Q: How does a binder grip a mostly helical surface where acidic side chains lie among hydrophobic ones? It has to cover the greasy patches without leaving carboxylates buried and unpaired. The target is bacterial adenosylcobinamide kinase and the binder a nanobody, each numbered sequentially, without antibody conventions.

Target: MELYIGGYAQGKQEYVRSKKSGQDVEIVPDLHLWFRQLLVEEAEIKATEIKAAAAKAAEVKAEQVVLTYCEEHPDCVLICDEIGNGIVPMDQTERAYRERLGRLLIELAKRADRVERIICGIGQRLK

Starting nanobody: EVQLVESGGGLVQPGGSLRLSCAASGFTFSIYNMYWVRQAPGKGLEWVSEIYVRGAITKYADSVEGRFTISRDNAKNTLYLQMNSLRPEDTAVYYCAKRAEEFSSDPGDFDSRGQGTLVTVSS

Predicted complex (target, then binder):
């Protein structure tokens, strides 16, 4: 698995598609948005289980869904926005999103064969 | 290239049922919320239903709630719409859609949709 990160509108998708041109790889162009949707569903699943008054077996966490995807797709390419640049006061839900995504990215970087940061359409290898 | 191919439309009597399918390719299907939208003759696009990436959250327009069921099979890259208790006002071309990569609440701001499948509900 490879991980490409950078700020909003830094040309990450164009950089990766050019670099991977002619290769048959699974590209996840917006990991941060996918992870946000996984967190929204996790919260809904938990709320529904509480209301039903019957506890289900442990729910699969959003982090584990991403990690399992990477295990099933060992050649996948993850593209993610950097989160937390220019910190602005935010509600607790947005802070939890930033923290959990940041922790997920640390774990993904450990597992990745390659990590790059894209700044102004230019890739910098980190790993 | 993103491709969405709708099927399962046809002519059906009021009170009848149809199941629509949407075969997806050219993108990672399992990471996107998916949508059904429809366009009745001479009308604009109307949002019908949404399903979240895991299929755990489903949402419906008031006009179809209780009658339509959205579902997805991420292993088969396929989106479904089960339509029950069909009414003449459900007559439309039905499209499956993928939201633009930027979040938008605008119903007309979809990144991709197929050619559609025609559903006609008539006695």
């Amino acid at each position: 698995m490879e991980l490409y990160i950078g700020g909003y509108a830094q040309g990450k998708q164009e950089y990766v598609r050019s670099k991977k041109s002619g290769q048959d790889v699974e590209i996840v162009p917006d990991l941060h948005l996918w992870f946000r949707q996984l967190l929204v569903e996790e919260a809904e699943i938990k709320a529904t289980e509480i209301k039903a008054a019957a506890a289900k077996a442990a729910e699969v966490k959003a982090e584990q869904v991403v990690l399992t995807y990477c295990e099933e797709h060992p050649d996948c390419v993850l593209i993610c926005d950097e989160i937390g640049n220019g910190i602005v006061p935010m509600d607790q839900t947005e802070r939890a999103y930033r923290e959990r995504l940041g922790r997920l990215l640390i774990e993904l970087a450990k597992r990745a064969d390659r990590v790059e940061r894209i700044i102004c359409g230019i890739g910098q290898r980190l790993k | 290239e993103v491709q969405l191919v709708e099927s399962g439309g046809g002519l059906v009597q009021p009170g009848g049922s149809l199941r629509l399918s949407c075969a997806a390719s050219g993108f990672t299907f399992s990471i996107y919320n998916m949508y059904w939208v429809r366009q009745a003759p001479g009308k604009g696009l109307e949002w019908v239903s949404e399903i979240y990436v895991r299929g755990a959250i489903t949402k419906y327009a008031d006009s179809v709630e209780g009658r339509f069921t959205i579902s997805r099979d991420n292993a088969k890259n396929t989106l479904y719409l089960q339509m029950n208790s069909l009414r003449p006002e459900d007559t439309a071309v039905y499209y499956c859609a993928k939201r633009a990569e930027e979040f938008s609440s605008d119903p007309g701001d979809f990144d991709s949709r197929g050619q559609g499948t025609l559903v006609t509900v008539s006695s």

A: Every structure and effect here comes from a model's predictions, and none from a binding measurement.

Q: What does Tyr32→Leu/Arg54→Asn do to the starting nanobody?

A: Tyr32, in CDR1, grazes the target's Pro29. Arg54, in CDR2, lies against target Leu38 and Glu41, and its backbone hydrogen-bonds to that glutamate. Predicted affinity is far lower. The mutant has no reliable placement, and neither change can be blamed separately.

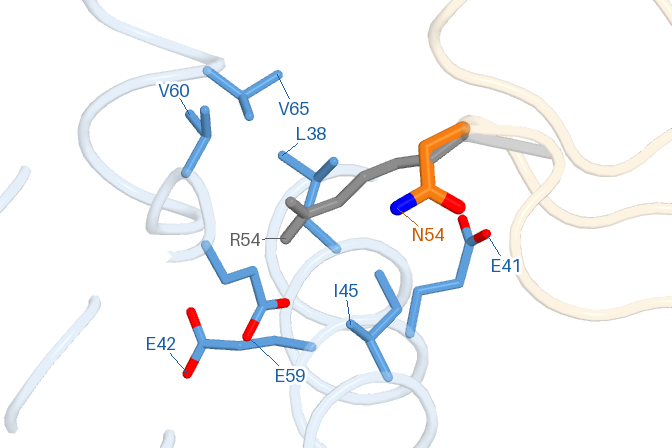
Arg54→Asn, with the old side chain gray, the new one orange and target residues, including Leu38 and Glu41, blue. Only one of the repeated predictions is pictured each time, with dashes for its possible hydrogen bonds; the text goes by what most predictions agree on, which may be fewer bonds.

Q: And Arg54→Trp alone?

A: Replacing the same arginine over target Leu38 and Glu41 is predicted to impair binding severely. No convincing complex forms, perhaps because a rigid indole cannot fit where a slender chain does.

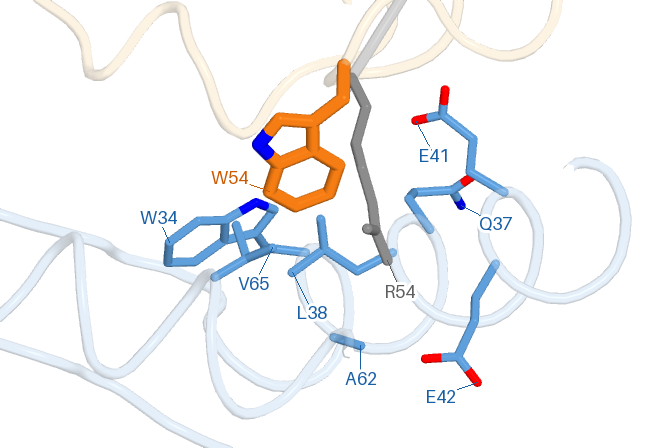
Arg54→Trp among target Trp34, Leu38, Glu41 and Val65.

Q: What about Thr28→Trp, in CDR1?

A: Thr28 hydrogen-bonds to the target's Glu26 and Ile27 backbone, and touches its Tyr69. The mutant is inferior by the score, and its position is uncertain. Losing those polar anchors may be the cost.

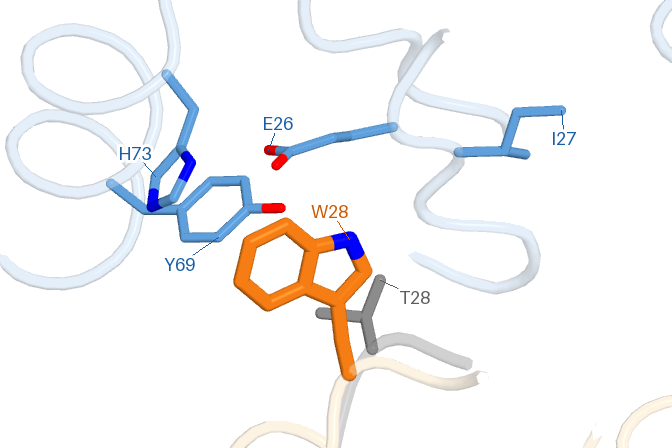
Thr28→Trp beside target Glu26, Ile27 and Tyr69.

Q: How does Ile31→Val/Arg54→His fare?

A: Ile31, in CDR1, rests on target Val28 and Trp34, and Arg54 on target Leu38 and Glu41. The pair is predicted to destabilize the complex greatly, leaving no dependable arrangement. Both replacements are shorter, so lost packing is plausible.

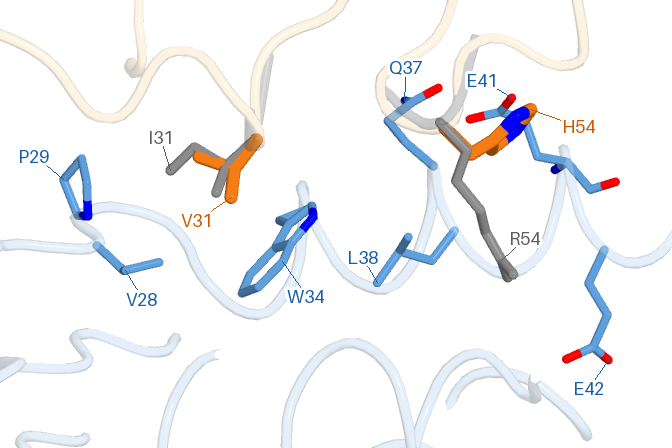
Ile31→Val/Arg54→His with target Val28, Trp34, Leu38 and Glu41.

Q: And Ala56→Val, in CDR2?

A: Ala56 touches target Glu41 and Ile45, with a backbone hydrogen bond to the glutamate. Predicted affinity is essentially unchanged, and valine makes the same contacts. The starting design remains the current lead.

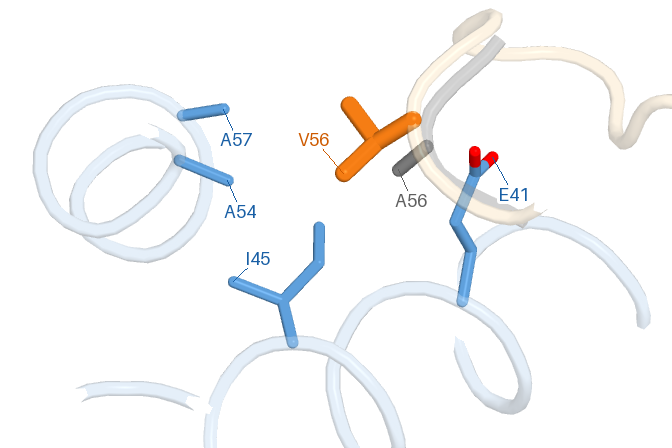
Ala56→Val near target Glu41 and Ile45.

Q: What happens with Thr28→Trp/Ala56→Ile?

A: This replaces the threonine bonded to target Glu26 and Ile27, and the alanine beside target Glu41 and Ile45. It is predicted to improve binding and becomes the current lead. The nanobody shifts, laying Trp28 on target Val28, Pro29, Asp30 and Trp34. Ile56 keeps the backbone bond and meets target Ile45, Ala57 and Ala58. Binder residues 52, 54 and 57 gain packing, while 31, 33 and 53 lose some. Since Trp28 alone is unfavorable, Ile56 may support a position that accommodates the indole.

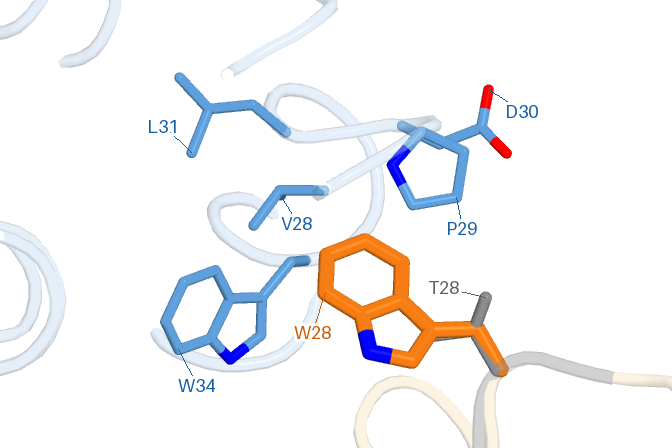
Thr28→Trp with target Val28, Pro29, Asp30 and Trp34.

Q: From there, what does Arg99→Gln do?

A: Arg99, in CDR3, has no consistent partner on the target. Predicted affinity is higher, and the change is carried forward. Gln99 hydrogen-bonds to target Gln37, suggesting that a shorter, neutral amide suits this spot, although binder Trp28 and Glu102 each lose some packing.

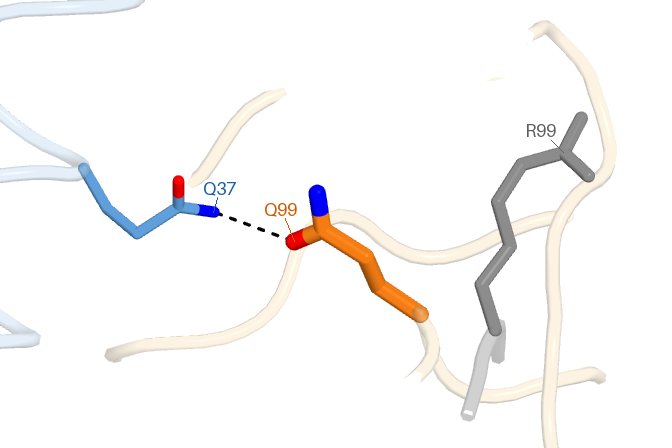
Arg99→Gln beside target Gln37.

Q: And Gly55→Ser/Lys59→Asn, both in CDR2?

A: Gly55 only brushes target Glu41, whereas Lys59 forms a salt bridge with target Glu44. The mutant is predicted to destabilize the complex. Ser55 adds no real contact and Asn59 finds no steady partner, so the missing charge pair is a likely cause, though serine may contribute.

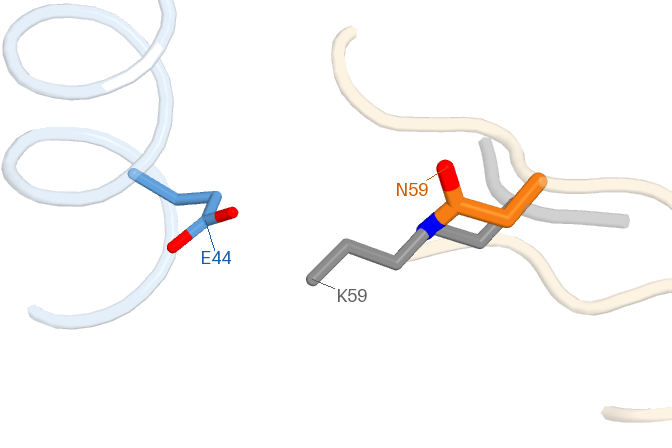
Lys59→Asn beside target Glu44.

Q: What of Arg54→Pro/Phe103→Val?

A: In the current lead, Arg54 lies along the target's Leu38, Glu41 and Val65, and hydrogen-bonds to its Glu41 and the backbone of its Ala57 and Val60. Phe103, in CDR3, covers target Leu33 and Gln37. Predicted affinity is much lower, with no trustworthy placement. Proline cannot donate hydrogen bonds and valine has less reach than phenylalanine; either could matter.

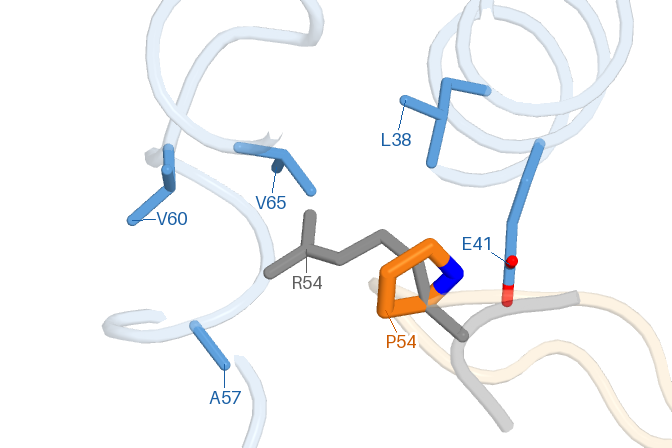
Arg54→Pro among target Leu38, Glu41, Ala57, Val60 and Val65.

Q: How about Gly55→His/Ile56→His?

A: Gly55 skims target Glu41, and Ile56 sits against target Ile45, Ala57 and Ala58. The mutant is far inferior by the score and has no well-defined bound position. Two polar rings may crowd the loop and match that hydrophobic patch poorly.

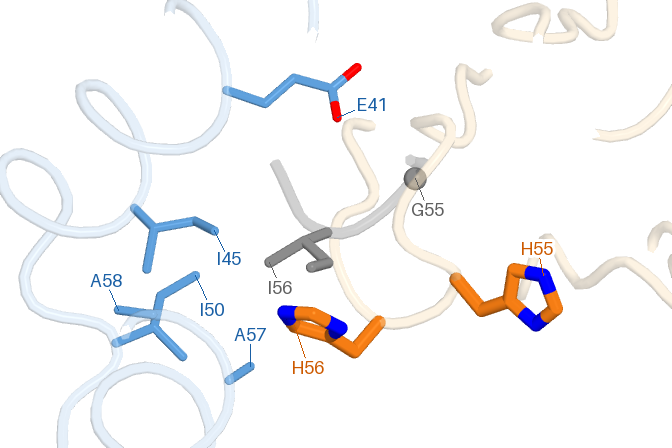
Gly55→His/Ile56→His near target Glu41, Ile45, Ala57 and Ala58.

Q: What does Tyr52→Gly do?

A: This CDR2 tyrosine spans target Val40, Glu41 and Glu44. Its removal is predicted to impair binding greatly. Gly52 scarcely reaches target Glu41, and binder Ile56 loses touch with target Ala58. The ring probably both covers the helix and braces the loop.

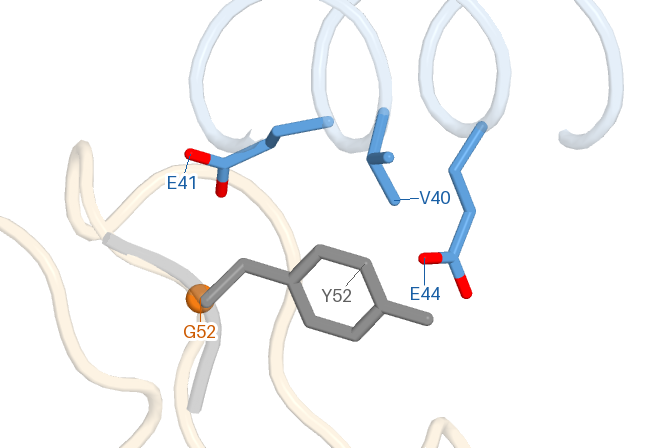
Tyr52→Gly facing target Val40, Glu41 and Glu44.

Q: And Tyr32→Ser/Ile57→Asp?

A: Tyr32 now lightly touches target Gln37. Ile57, in CDR2, contacts target Glu41, Glu44 and Ile45, and its backbone bonds to Glu41. Predicted affinity is far lower, and the binding geometry is unresolved. Aspartate would plausibly repel the glutamates, but its effect is not isolated.

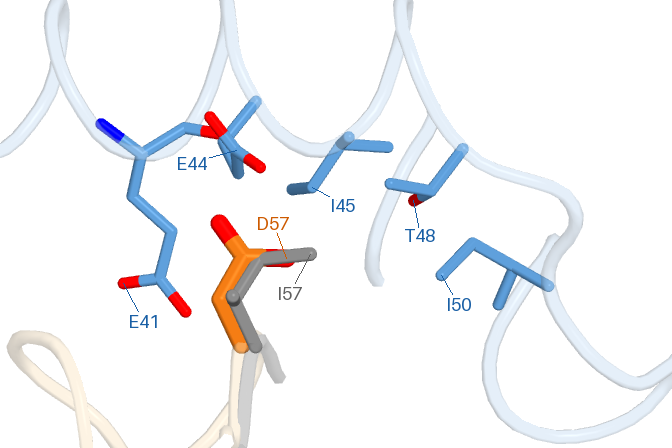
Ile57→Asp among target Glu41, Glu44, Ile45 and Ile50.

Q: What about Trp28→Thr/Tyr52→Gly?

A: Trp28 currently leans on target Val28, Pro29 and Tyr69, and Tyr52 on target Val40, Glu41 and Glu44. The pair is predicted to destabilize the complex strongly. Thr28 regains its original hydrogen bonds and some early contacts return, but binder Ile56 and Ile57 lose their bonds to target Glu41, as does Gln99 to target Gln37. Threonine apparently cannot compensate for the missing ring at 52.

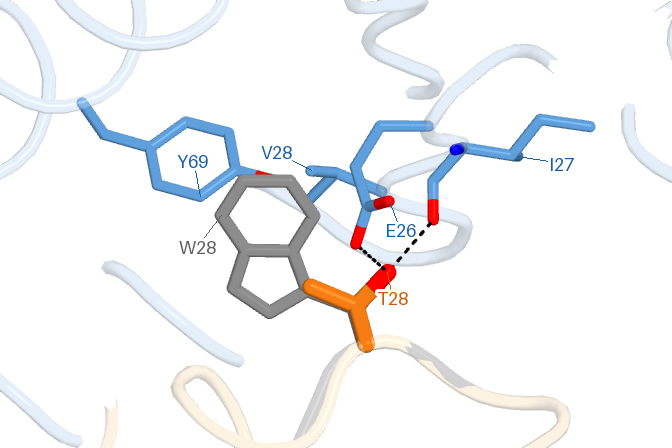
Trp28→Thr with target Glu26, Ile27, Val28 and Tyr69.

Q: And Gly55→Asn by itself?

A: Gly55 makes only glancing contact with target Glu41. The change is predicted to impair binding severely, and no credible complex emerges. Direct contacts do not explain this; the loop may need glycine's small size or flexibility.

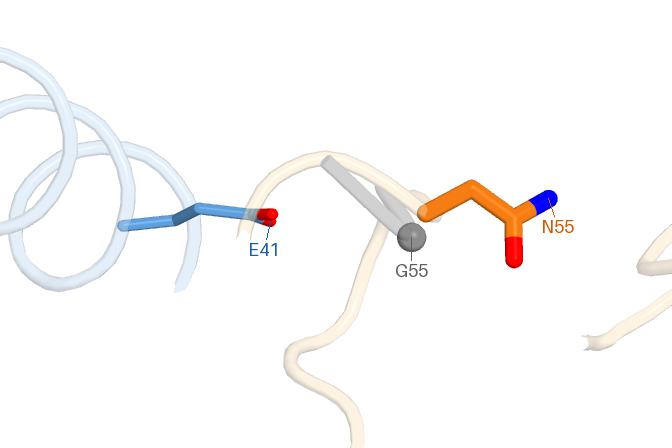
Gly55→Asn beside target Glu41.

Q: How does Tyr52→Asn/Arg54→Lys compare?

A: Tyr52 covers the target helix around Glu41, while Arg54 reaches the backbone of target Ala57 and Val60. The mutant is greatly inferior by the score and cannot be placed reliably. Lysine keeps the charge but lacks arginine's branched hydrogen-bonding tip, though losing the aromatic ring could also be responsible.

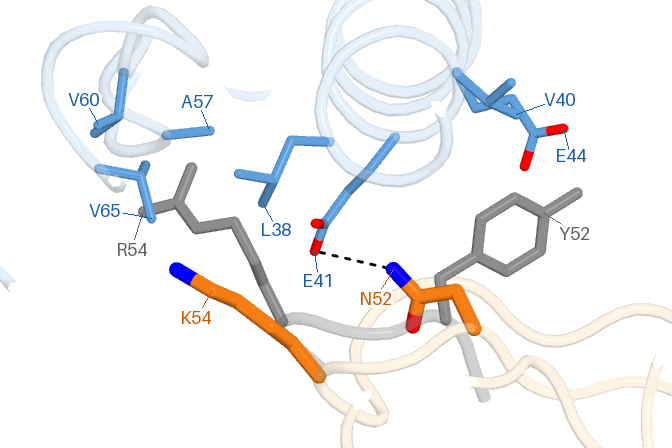
Tyr52→Asn/Arg54→Lys with target Glu41, Glu44, Ala57 and Val60.

Q: What happens with Ser30→Arg/Tyr52→Phe?

A: Ser30, in CDR1, just grazes target Trp34, and Tyr52 lies across target Val40, Glu41 and Glu44. The pair is predicted to stabilize the complex and becomes the current lead. Arg30 settles against target Trp34 and Tyr69, and Phe52 stays on both glutamates. Binder Trp28 gains a hydrogen bond to target Glu26 and contact with Trp34, while Phe103 leaves target Leu33. Arginine often pairs well with aromatic rings, and the tyrosine hydroxyl seems dispensable, but the credit cannot be divided.

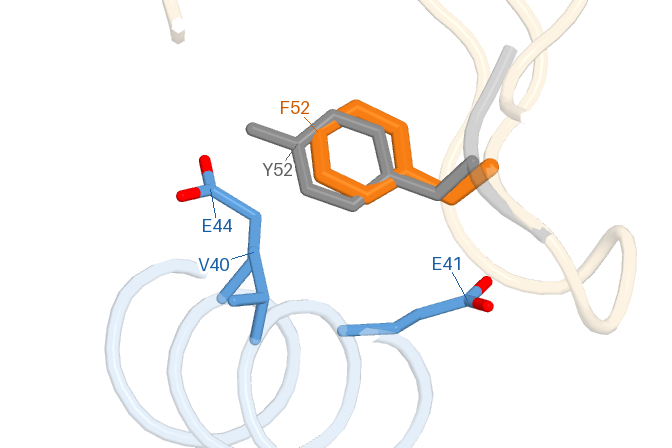
Tyr52→Phe facing target Val40, Glu41 and Glu44.

Q: And Phe52→Asn?

A: Phe52 rests on target Glu41 and Glu44. Predicted affinity is lower, so phenylalanine stays. Asn52 hydrogen-bonds to target Glu41, and binder Arg54 gains a salt bridge to it. However, Trp28 loses target Glu26 and Tyr69, and Val53 loses target Leu38. The added polar contacts apparently do not replace the fit a ring provides.

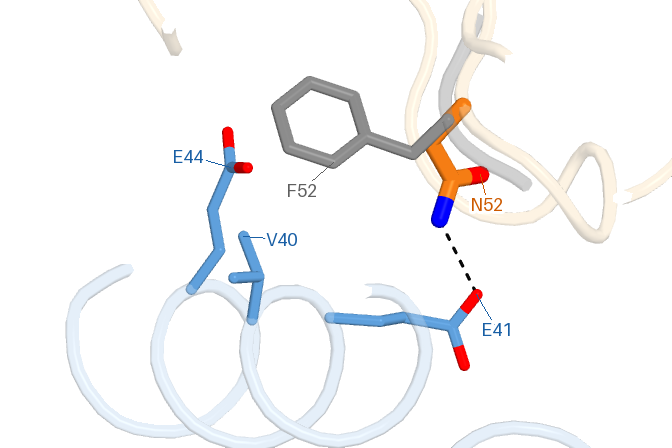
Phe52→Asn facing target Val40, Glu41 and Glu44.

Q: Which design is best overall?

A: The one carrying Thr28→Trp/Ser30→Arg/Tyr52→Phe/Ala56→Ile/Arg99→Gln. Its predicted affinity is far higher than the starting design's, and its interface is modelled with confidence.

Its sequence: EVQLVESGGGLVQPGGSLRLSCAASGFWFRIYNMYWVRQAPGKGLEWVSEIFVRGIITKYADSVEGRFTISRDNAKNTLYLQMNSLRPEDTAVYYCAKQAEEFSSDPGDFDSRGQGTLVTVSS

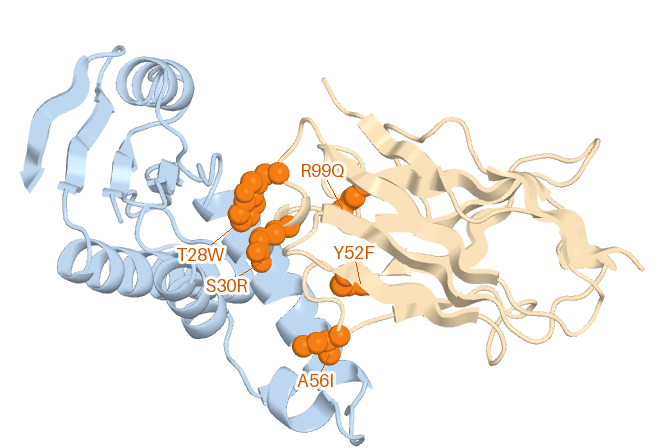
The whole final complex, with the target pale blue, the binder pale orange and side chains that differ from the start as orange spheres.

Q: What does this target want from a binder?

A: The predictions favor a CDR2 whose backbone hydrogen-bonds to target Glu41 while its side chains cover the surrounding surface. On the binder, that means an aromatic ring at 52, arginine at 54, glycine at 55, and isoleucines at 56 and 57, with Lys59 pairing with target Glu44. In CDR1, they favor Trp28 and Arg30 against target Trp34 and Tyr69, although the tryptophan appears favorable only alongside Ile56. In CDR3, they favor a neutral amide at 99 to meet target Gln37.

They argue against replacing binder Arg54, enlarging Gly55 or removing the ring at 52. Less directly, since these come from paired changes, they also disfavor polar or acidic side chains at 56 and 57 and losing the positive charge at 59.